# Side-chain changes in a minibinder against 4-hydroxy-tetrahydrodipicolinate synthase

The target was 4-hydroxy-tetrahydrodipicolinate synthase from Methanopyrus kandleri.

Target sequence: MGFQIEGVIPALITPFTDDLKGINEEGLRENVSRLLEAGVHGVVPAGTTGESSTLSHAEHRRVIEIVVDEVNGKVPVIAGAGSNSTREALELSTYAEDVGADAILSVVPYYNKPPQEGLFIHFSKIAEAVECPIILYNVPSRTGCALEPETAAKLAEEYSHIVGVKEASGDLDVVQRFIEETPDDFILLSGVDELTLPILAVGGVGVISVTANVAPELMVEMYEAWKSGDVERARELHYELLPLHRALFTETNPIPVKAAVELVGMASSPPRPPLKEAREDTKELLRRELKKLGLLPEGG

Starting binder: SQKERDMPFLIGIWALYREYLKVLRRIRRKRRAGEDDSADVARAREILRQMLALARRIEDPRVRRRASRRDELLLGRL

Here is the predicted structure of the unmutated complex.
């Protein structure tokens, strides 16, 4: 069974125990199993949505191990393994590979705001430390700096296992520059659910999705409709999903999606500090949007 | 188009690369345990040669160069 990295790839939430001191391991397995049944094309454990910033290294490894085991080779597991410290990114990347992740997702360093030459050094060292595919992750709103398309192109030319980018700038001009300037086998995945269909239209290959945690079938159907040439169905689903995409970002991700996962009856928890449980008005909005899509257990 | 003609080779390369990474994890486990890894090393080398053969079929020269360089680098690390 061969697979490419493409399609609808949930950025998994991490369900914690009631006291927030441990991983709800059975809940994580149940969530992964449910998403696989929905036909998702891959999963991303331990990313931003997975609250990697508040996982210990032991927890980070354990989350990846559970997901690799539960997926059991059915789809790619793309482990979050980035850091703003090159030393830490090397540690996270090498143990993600060692425990069986199919690829790693490596965020642009945040807070310290490296220049482009610093980004080149950072990602070069990661590429030299692992043999598995690397997906770069550009998210300027969280990092305070951006990976430029030219830097990504240089990295792709130098390291053929730097295979793509999760593009989360929210700027279709930036997306198009990444696609135009990189080799044809360099993939682009949307990191913005609202931009999935536009990004597919300009040459992207899928989405690393927050919404897919709670609406995996609808996301998969939209992608498959596009891929099969049913543009009208893809467009219908795009607009049906758009209010839910927006609702999931009324507070800092993953605060709303963890509430939404709970509302649809999957395993969740509040996020760890310094985040907090979703506001009641956020939960009310999510209930309405999930109900409109038929995703609530009681009323379908 | 050139992308469409190259796609079957890229799909084949992805499948082989995934298998290569599985074999590589077995090699690492065996080396840590002091076990004989020679059959797995031979398998890994064969997979990389198959990947290289597919890479040579790619028409786009930029994509072909990337795929070939990766495979040669990985083969040399074994």

All structures here were computed, so read every effect on binding as a prediction rather than a measurement.

## 1. Leu10→Phe + Arg28→Ile + Arg62→Lys

On binder helix 1, Leu10 grazed target Asp185 and Arg28 formed a salt bridge with target Glu97. Arg62, on helix 3, paired with target Glu157, hydrogen-bonded to the Glu181 backbone and rested against Thr182 and Pro183. Predicted affinity fell far below that of the starting baseline.

No reliable pose emerged. Losing the arginine contacts may have mattered, but the three changes could not be judged separately.

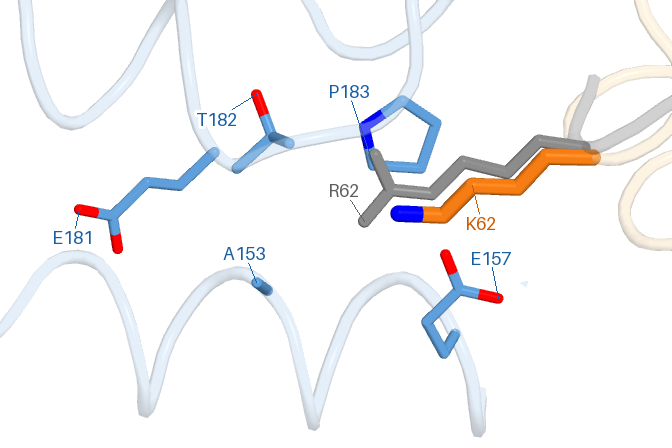
Arg62→Lys overlaid on the baseline pose, with the old side chain gray, the new one orange, and target residues including Glu157, Glu181 and Pro183 blue. The close-ups each come from a single predicted structure, whose polar contacts are dashed; the description keeps to bonds found in a majority of the models.

## 2. Arg66→Ala

Binder Arg66, on helix 3, lay against target Ala156, Ser160 and Pro183, made hydrogen bonds with the first two and formed a salt bridge with Asp185. The prediction classed this candidate as strongly affinity-lowering.

The binder could not be placed with confidence. Alanine has neither arginine's reach nor its charge, so the change probably removed an anchor.

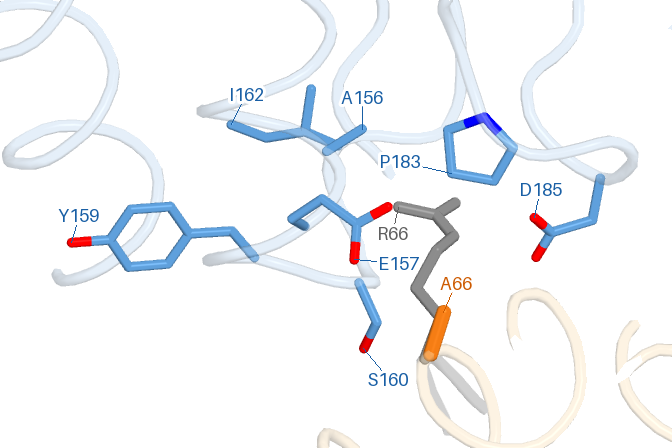
Arg66→Ala overlaid on the baseline pose, near target Ala156, Ser160 and Asp185.

## 3. Arg25→Leu

On helix 1, binder Arg25 leaned on target Asp98 and Gly100. It seemed from the model that leucine left affinity much lower.

The bound arrangement became uncertain. A long, positive side chain likely suited this acidic patch better than a branched hydrocarbon, even without a salt bridge.

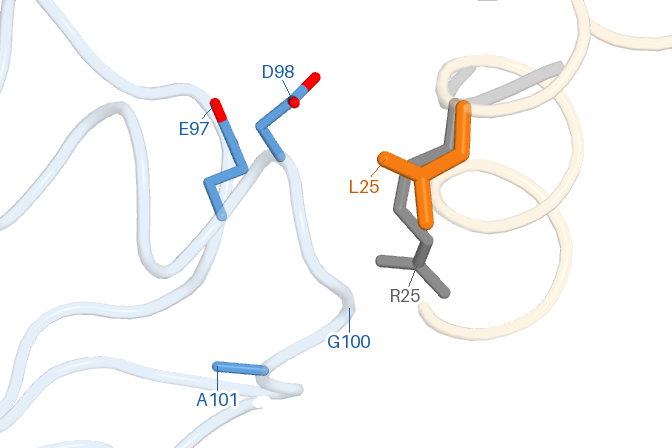
Arg25→Leu overlaid on the baseline pose, near target Glu97, Asp98 and Gly100.

## 4. Arg69→Lys

Binder Arg69, on helix 3, donated a hydrogen bond to the backbone of target Glu157. With lysine there, binding was expected to be better, and this candidate became the baseline.

Lys69 engaged target Glu158 instead, through a backbone hydrogen bond and a salt bridge. The new pairing apparently outweighed the loss of the bridge between binder Arg77 and target Glu131.

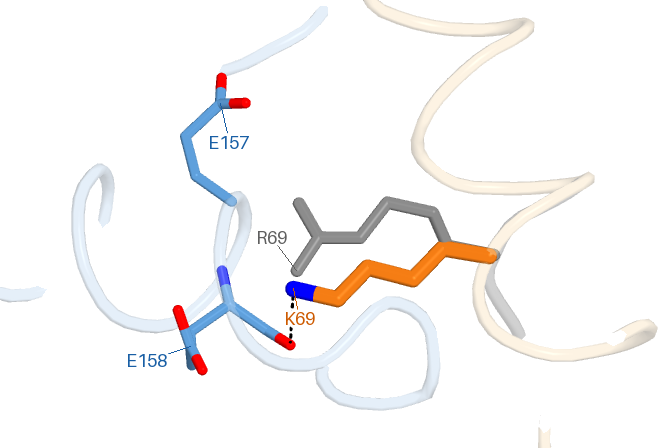
Arg69→Lys beside target Glu157 and Glu158.

## 5. Ala15→Asn

Binder Ala15, on helix 1, only brushed target Met1 and Phe3. Computed affinity diminished against the baseline, so alanine stayed.

Asn15 touched target Gly2 and hydrogen-bonded to the Phe3 backbone. Those added contacts did not explain the decline, though stripping water from an amide can cost more than a new bond repays.

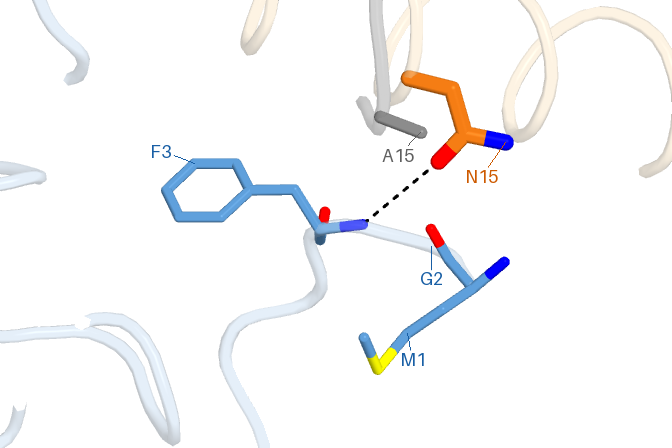
Ala15→Asn beside target Met1, Gly2 and Phe3.

## 6. Tyr17→Phe

Binder Tyr17, on helix 1, sat against target Pro133 and hydrogen-bonded to the Glu131 backbone. The change was modelled as affinity-lowering and was not kept.

Phe17 still met the proline but, lacking a hydroxyl, lost the hydrogen bond. That bond was probably what gave tyrosine the advantage.

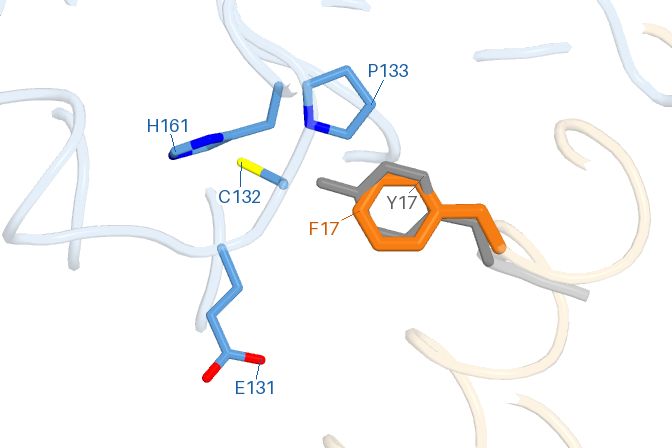
Tyr17→Phe beside target Glu131, Cys132 and Pro133.

## 7. Ile11→Gly + Leu24→Lys + Lys69→Arg

On binder helix 1, Ile11 contacted target Gln4 and Leu24 contacted target Glu131, while Lys69 on helix 3 held target Glu158. Together the changes appeared to leave predicted affinity higher, and all three entered the baseline.

Gly11 hardly reached Gln4, Lys24 formed a salt bridge with Glu131, and Arg69 returned to the target's Glu157 backbone. Elsewhere, binder Trp14 gained contact with target Phe3 and binder Arg77 regained its Glu131 bridge, while binder Arg28 lost its bridge to target Glu97. Placing a positive charge beside Glu131 was a plausible source of the gain, but no candidate isolated it.

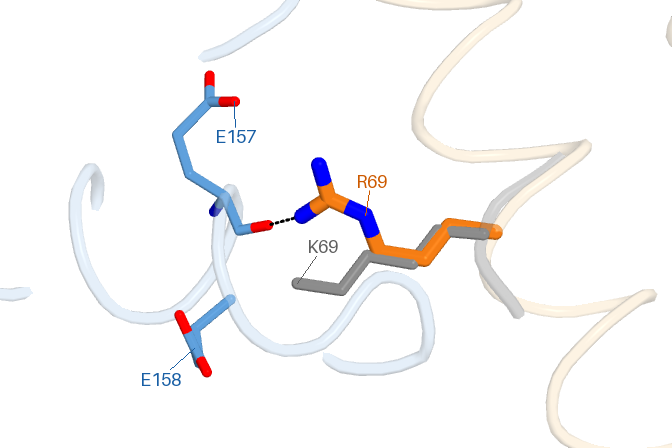
Lys69→Arg beside target Glu157 and Glu158.

## 8. Arg66→Asn

Binder Arg66 still tied helix 3 to target Ala156, Ser160, Pro183 and Asp185. With asparagine in its place, binding was expected to be far poorer.

The model gave no dependable complex. Taken with the alanine result, this suggested that polarity alone was insufficient and that the site needed length, positive charge or both.

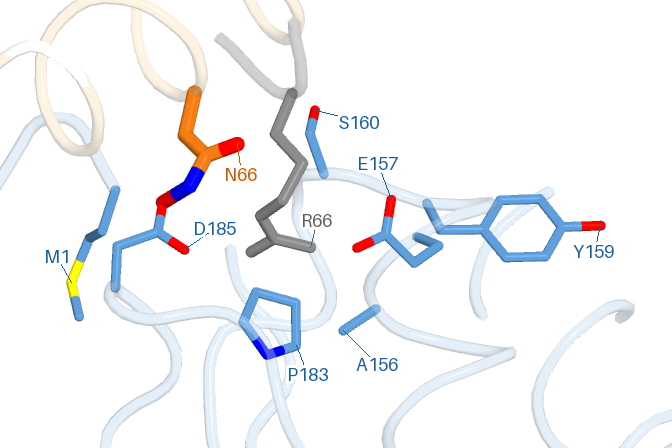
Arg66→Asn near target Ala156, Ser160, Pro183 and Asp185.

## 9. Gly11→Glu + Lys24→Tyr + Asp60→Asn

Binder Gly11 skimmed target Gln4, Lys24 paired with target Glu131, and Asp60, in a binder loop, sat near the like charge of target Asp184. Predicted affinity dropped sharply from the baseline.

Glu11 made little contact, Tyr24 lay against Glu131 without a salt bridge, and Asn60 hydrogen-bonded to Asp184. Binder Arg62 also gained a bond to the target's Thr182 backbone. The lost charge pair, or the new glutamate facing an acidic target, may have outweighed these bonds.

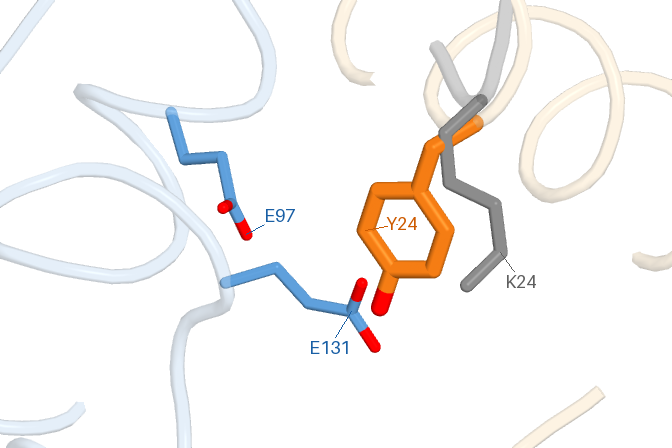
Lys24→Tyr beside target Glu97 and Glu131.

## 10. Val41→Thr + Val63→Ser + Arg77→Lys

Binder Val41, on helix 2, had no lasting contact with the target. On helix 3, Val63 rested on target Asp184 and Asp185, and Arg77 formed a salt bridge with target Glu131. The combination was computed to be strongly affinity-lowering.

No trustworthy pose remained. The two interface changes were the likelier causes, although an effect of Thr41 on the binder's fold could not be excluded.

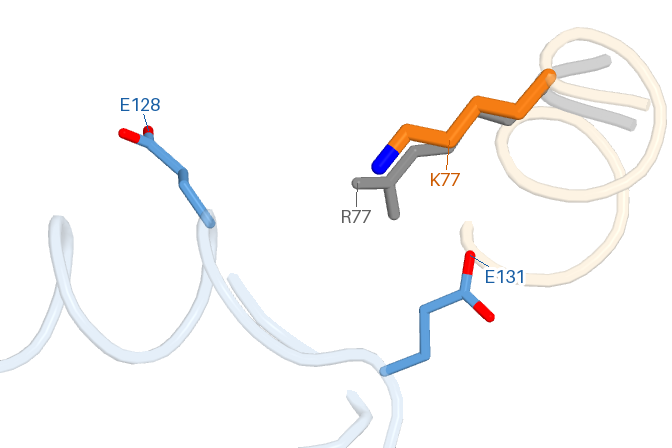
Arg77→Lys overlaid on the baseline pose, near target Glu128 and Glu131.

## 11. Arg77→Leu

Near the binder's C-terminus, Arg77 both lay along target Glu131 and paired with its charge. Leucine appeared to leave modelled affinity far lower.

The binder had no well-defined placement. As a single change, this pointed to a need for arginine's charge or reach, since leucine cannot pair with a carboxylate.

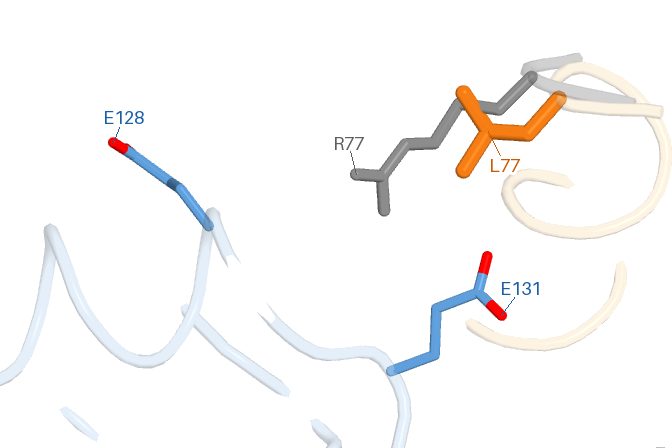
Arg77→Leu near target Glu128 and Glu131.

## 12. Trp14→Tyr + Arg25→Ser + Arg77→Glu

Binder Trp14, on helix 1, nestled against target Phe3, Pro133 and Val163. Binder Arg25 met target Asp98 and Gly100, and Arg77 paired with target Glu131. With all three replaced, binding was predicted to be much poorer.

The new contacts could not be determined. Both arginines had already been sensitive to single changes, and Glu77 would likely repel Glu131, so the result said little about the smaller ring at position 14.

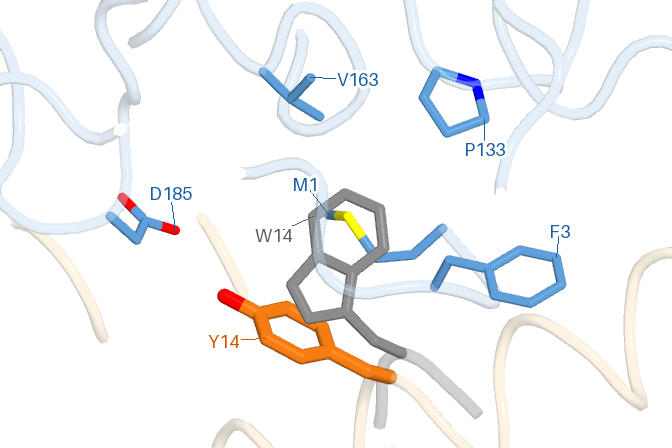
Trp14→Tyr near target Phe3, Pro133 and Val163.

## 13. Leu73→Phe

Binder Leu73, on helix 3, made no consistent contact with the target. Predicted affinity improved over the baseline, and phenylalanine was carried forward.

Phe73 settled against target Glu131 and His161. Binder Lys24 added packing against Glu131, while binder Arg66 and Arg70 gained hydrogen bonds to the backbones of target Ile162 and Ser160, respectively. The larger ring probably spanned a gap that leucine left open, helping to seat the helix.

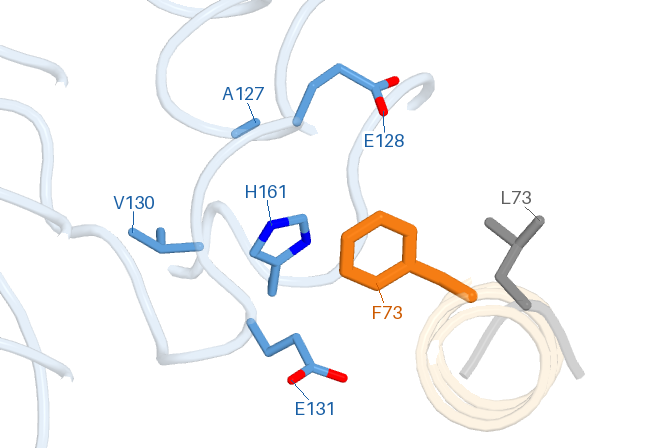
Leu73→Phe beside target Ala127, Glu131 and His161.

## 14. Phe73→Asn

This candidate replaced the binder ring lying on target Glu131 and His161 with a small amide. The prediction marked it as affinity-lowering, so Phe73 stayed.

Asn73 made no persistent target contact. Binder Lys24 lost its packing and Arg28 a salt bridge, both with Glu131, and a bond to the target's Ser160 backbone passed from binder Arg70 to Arg66. Like leucine, asparagine was presumably too small to reach.

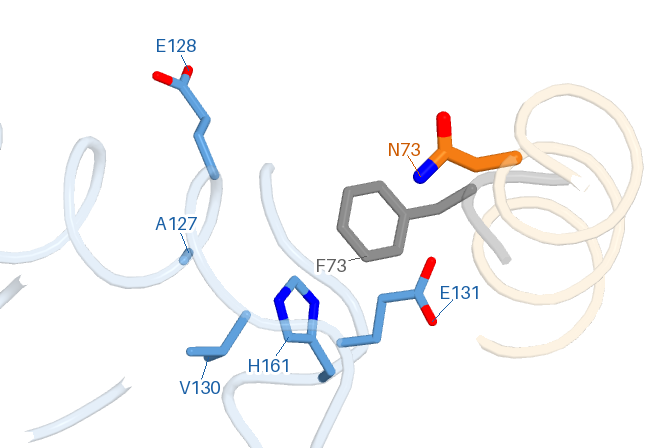
Phe73→Asn near target Ala127, Glu131 and His161.

## 15. Val63→Asp

Binder Val63, on helix 3, presented an uncharged surface to target Asp184 and Asp185. With aspartate there, binding was expected to be far poorer.

Asp63 touched Asp185 and hydrogen-bonded to its backbone, but brought negative charge close to both target aspartates. Binder Leu10 lost contact with Asp185, and binder Arg70 lost its packing on target His161 and its bond to the Ser160 backbone. Charge repulsion was the likely cause.

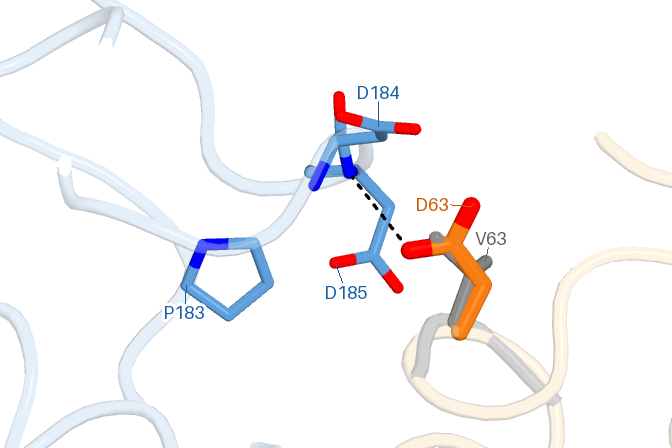
Val63→Asp beside target Pro183, Asp184 and Asp185.

## The best design and what the target favored

Candidate 13 was the best overall, with predicted binding far better than the start. It carried Ile11→Gly + Leu24→Lys + Leu73→Phe, with position 69 back at arginine.

Final binder: SQKERDMPFLGGIWALYREYLKVKRRIRRKRRAGEDDSADVARAREILRQMLALARRIEDPRVRRRASRRDEFLLGRL

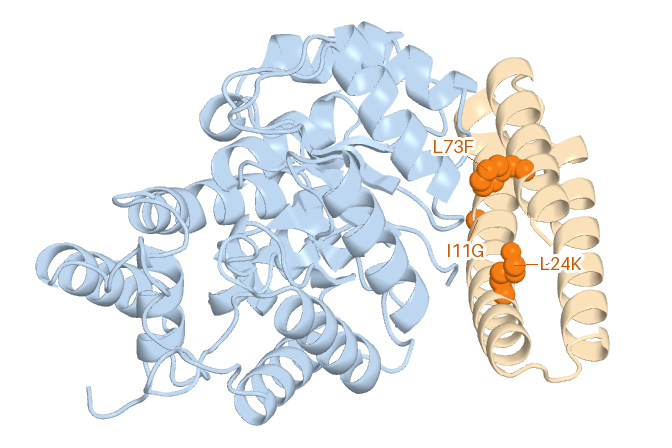
The whole final complex, with the target pale blue, the binder pale orange and the side chains that differ from the start as orange spheres.

The predictions favored long, positive binder side chains against this acidic surface. Single changes supported Arg66 near target Asp185, Arg25 near target Asp98 and Arg77 near target Glu131. Evidence for Lys24 and Arg62 came only from their contacts and from combined changes. At position 69, lysine outperformed arginine when compared alone.

Among the binder's uncharged positions, the models favored a large ring at 73 to reach target Glu131 and His161, tyrosine at 17 to bond with the Glu131 backbone, and valine over aspartate at 63. Trp14 covered the hydrophobic patch at target Pro133 and Val163, though it was never changed alone.

The predictions argued against swapping the key arginines for shorter neutral residues, putting asparagine at binder position 15 or 73, and adding negative charge beside target Asp184 and Asp185.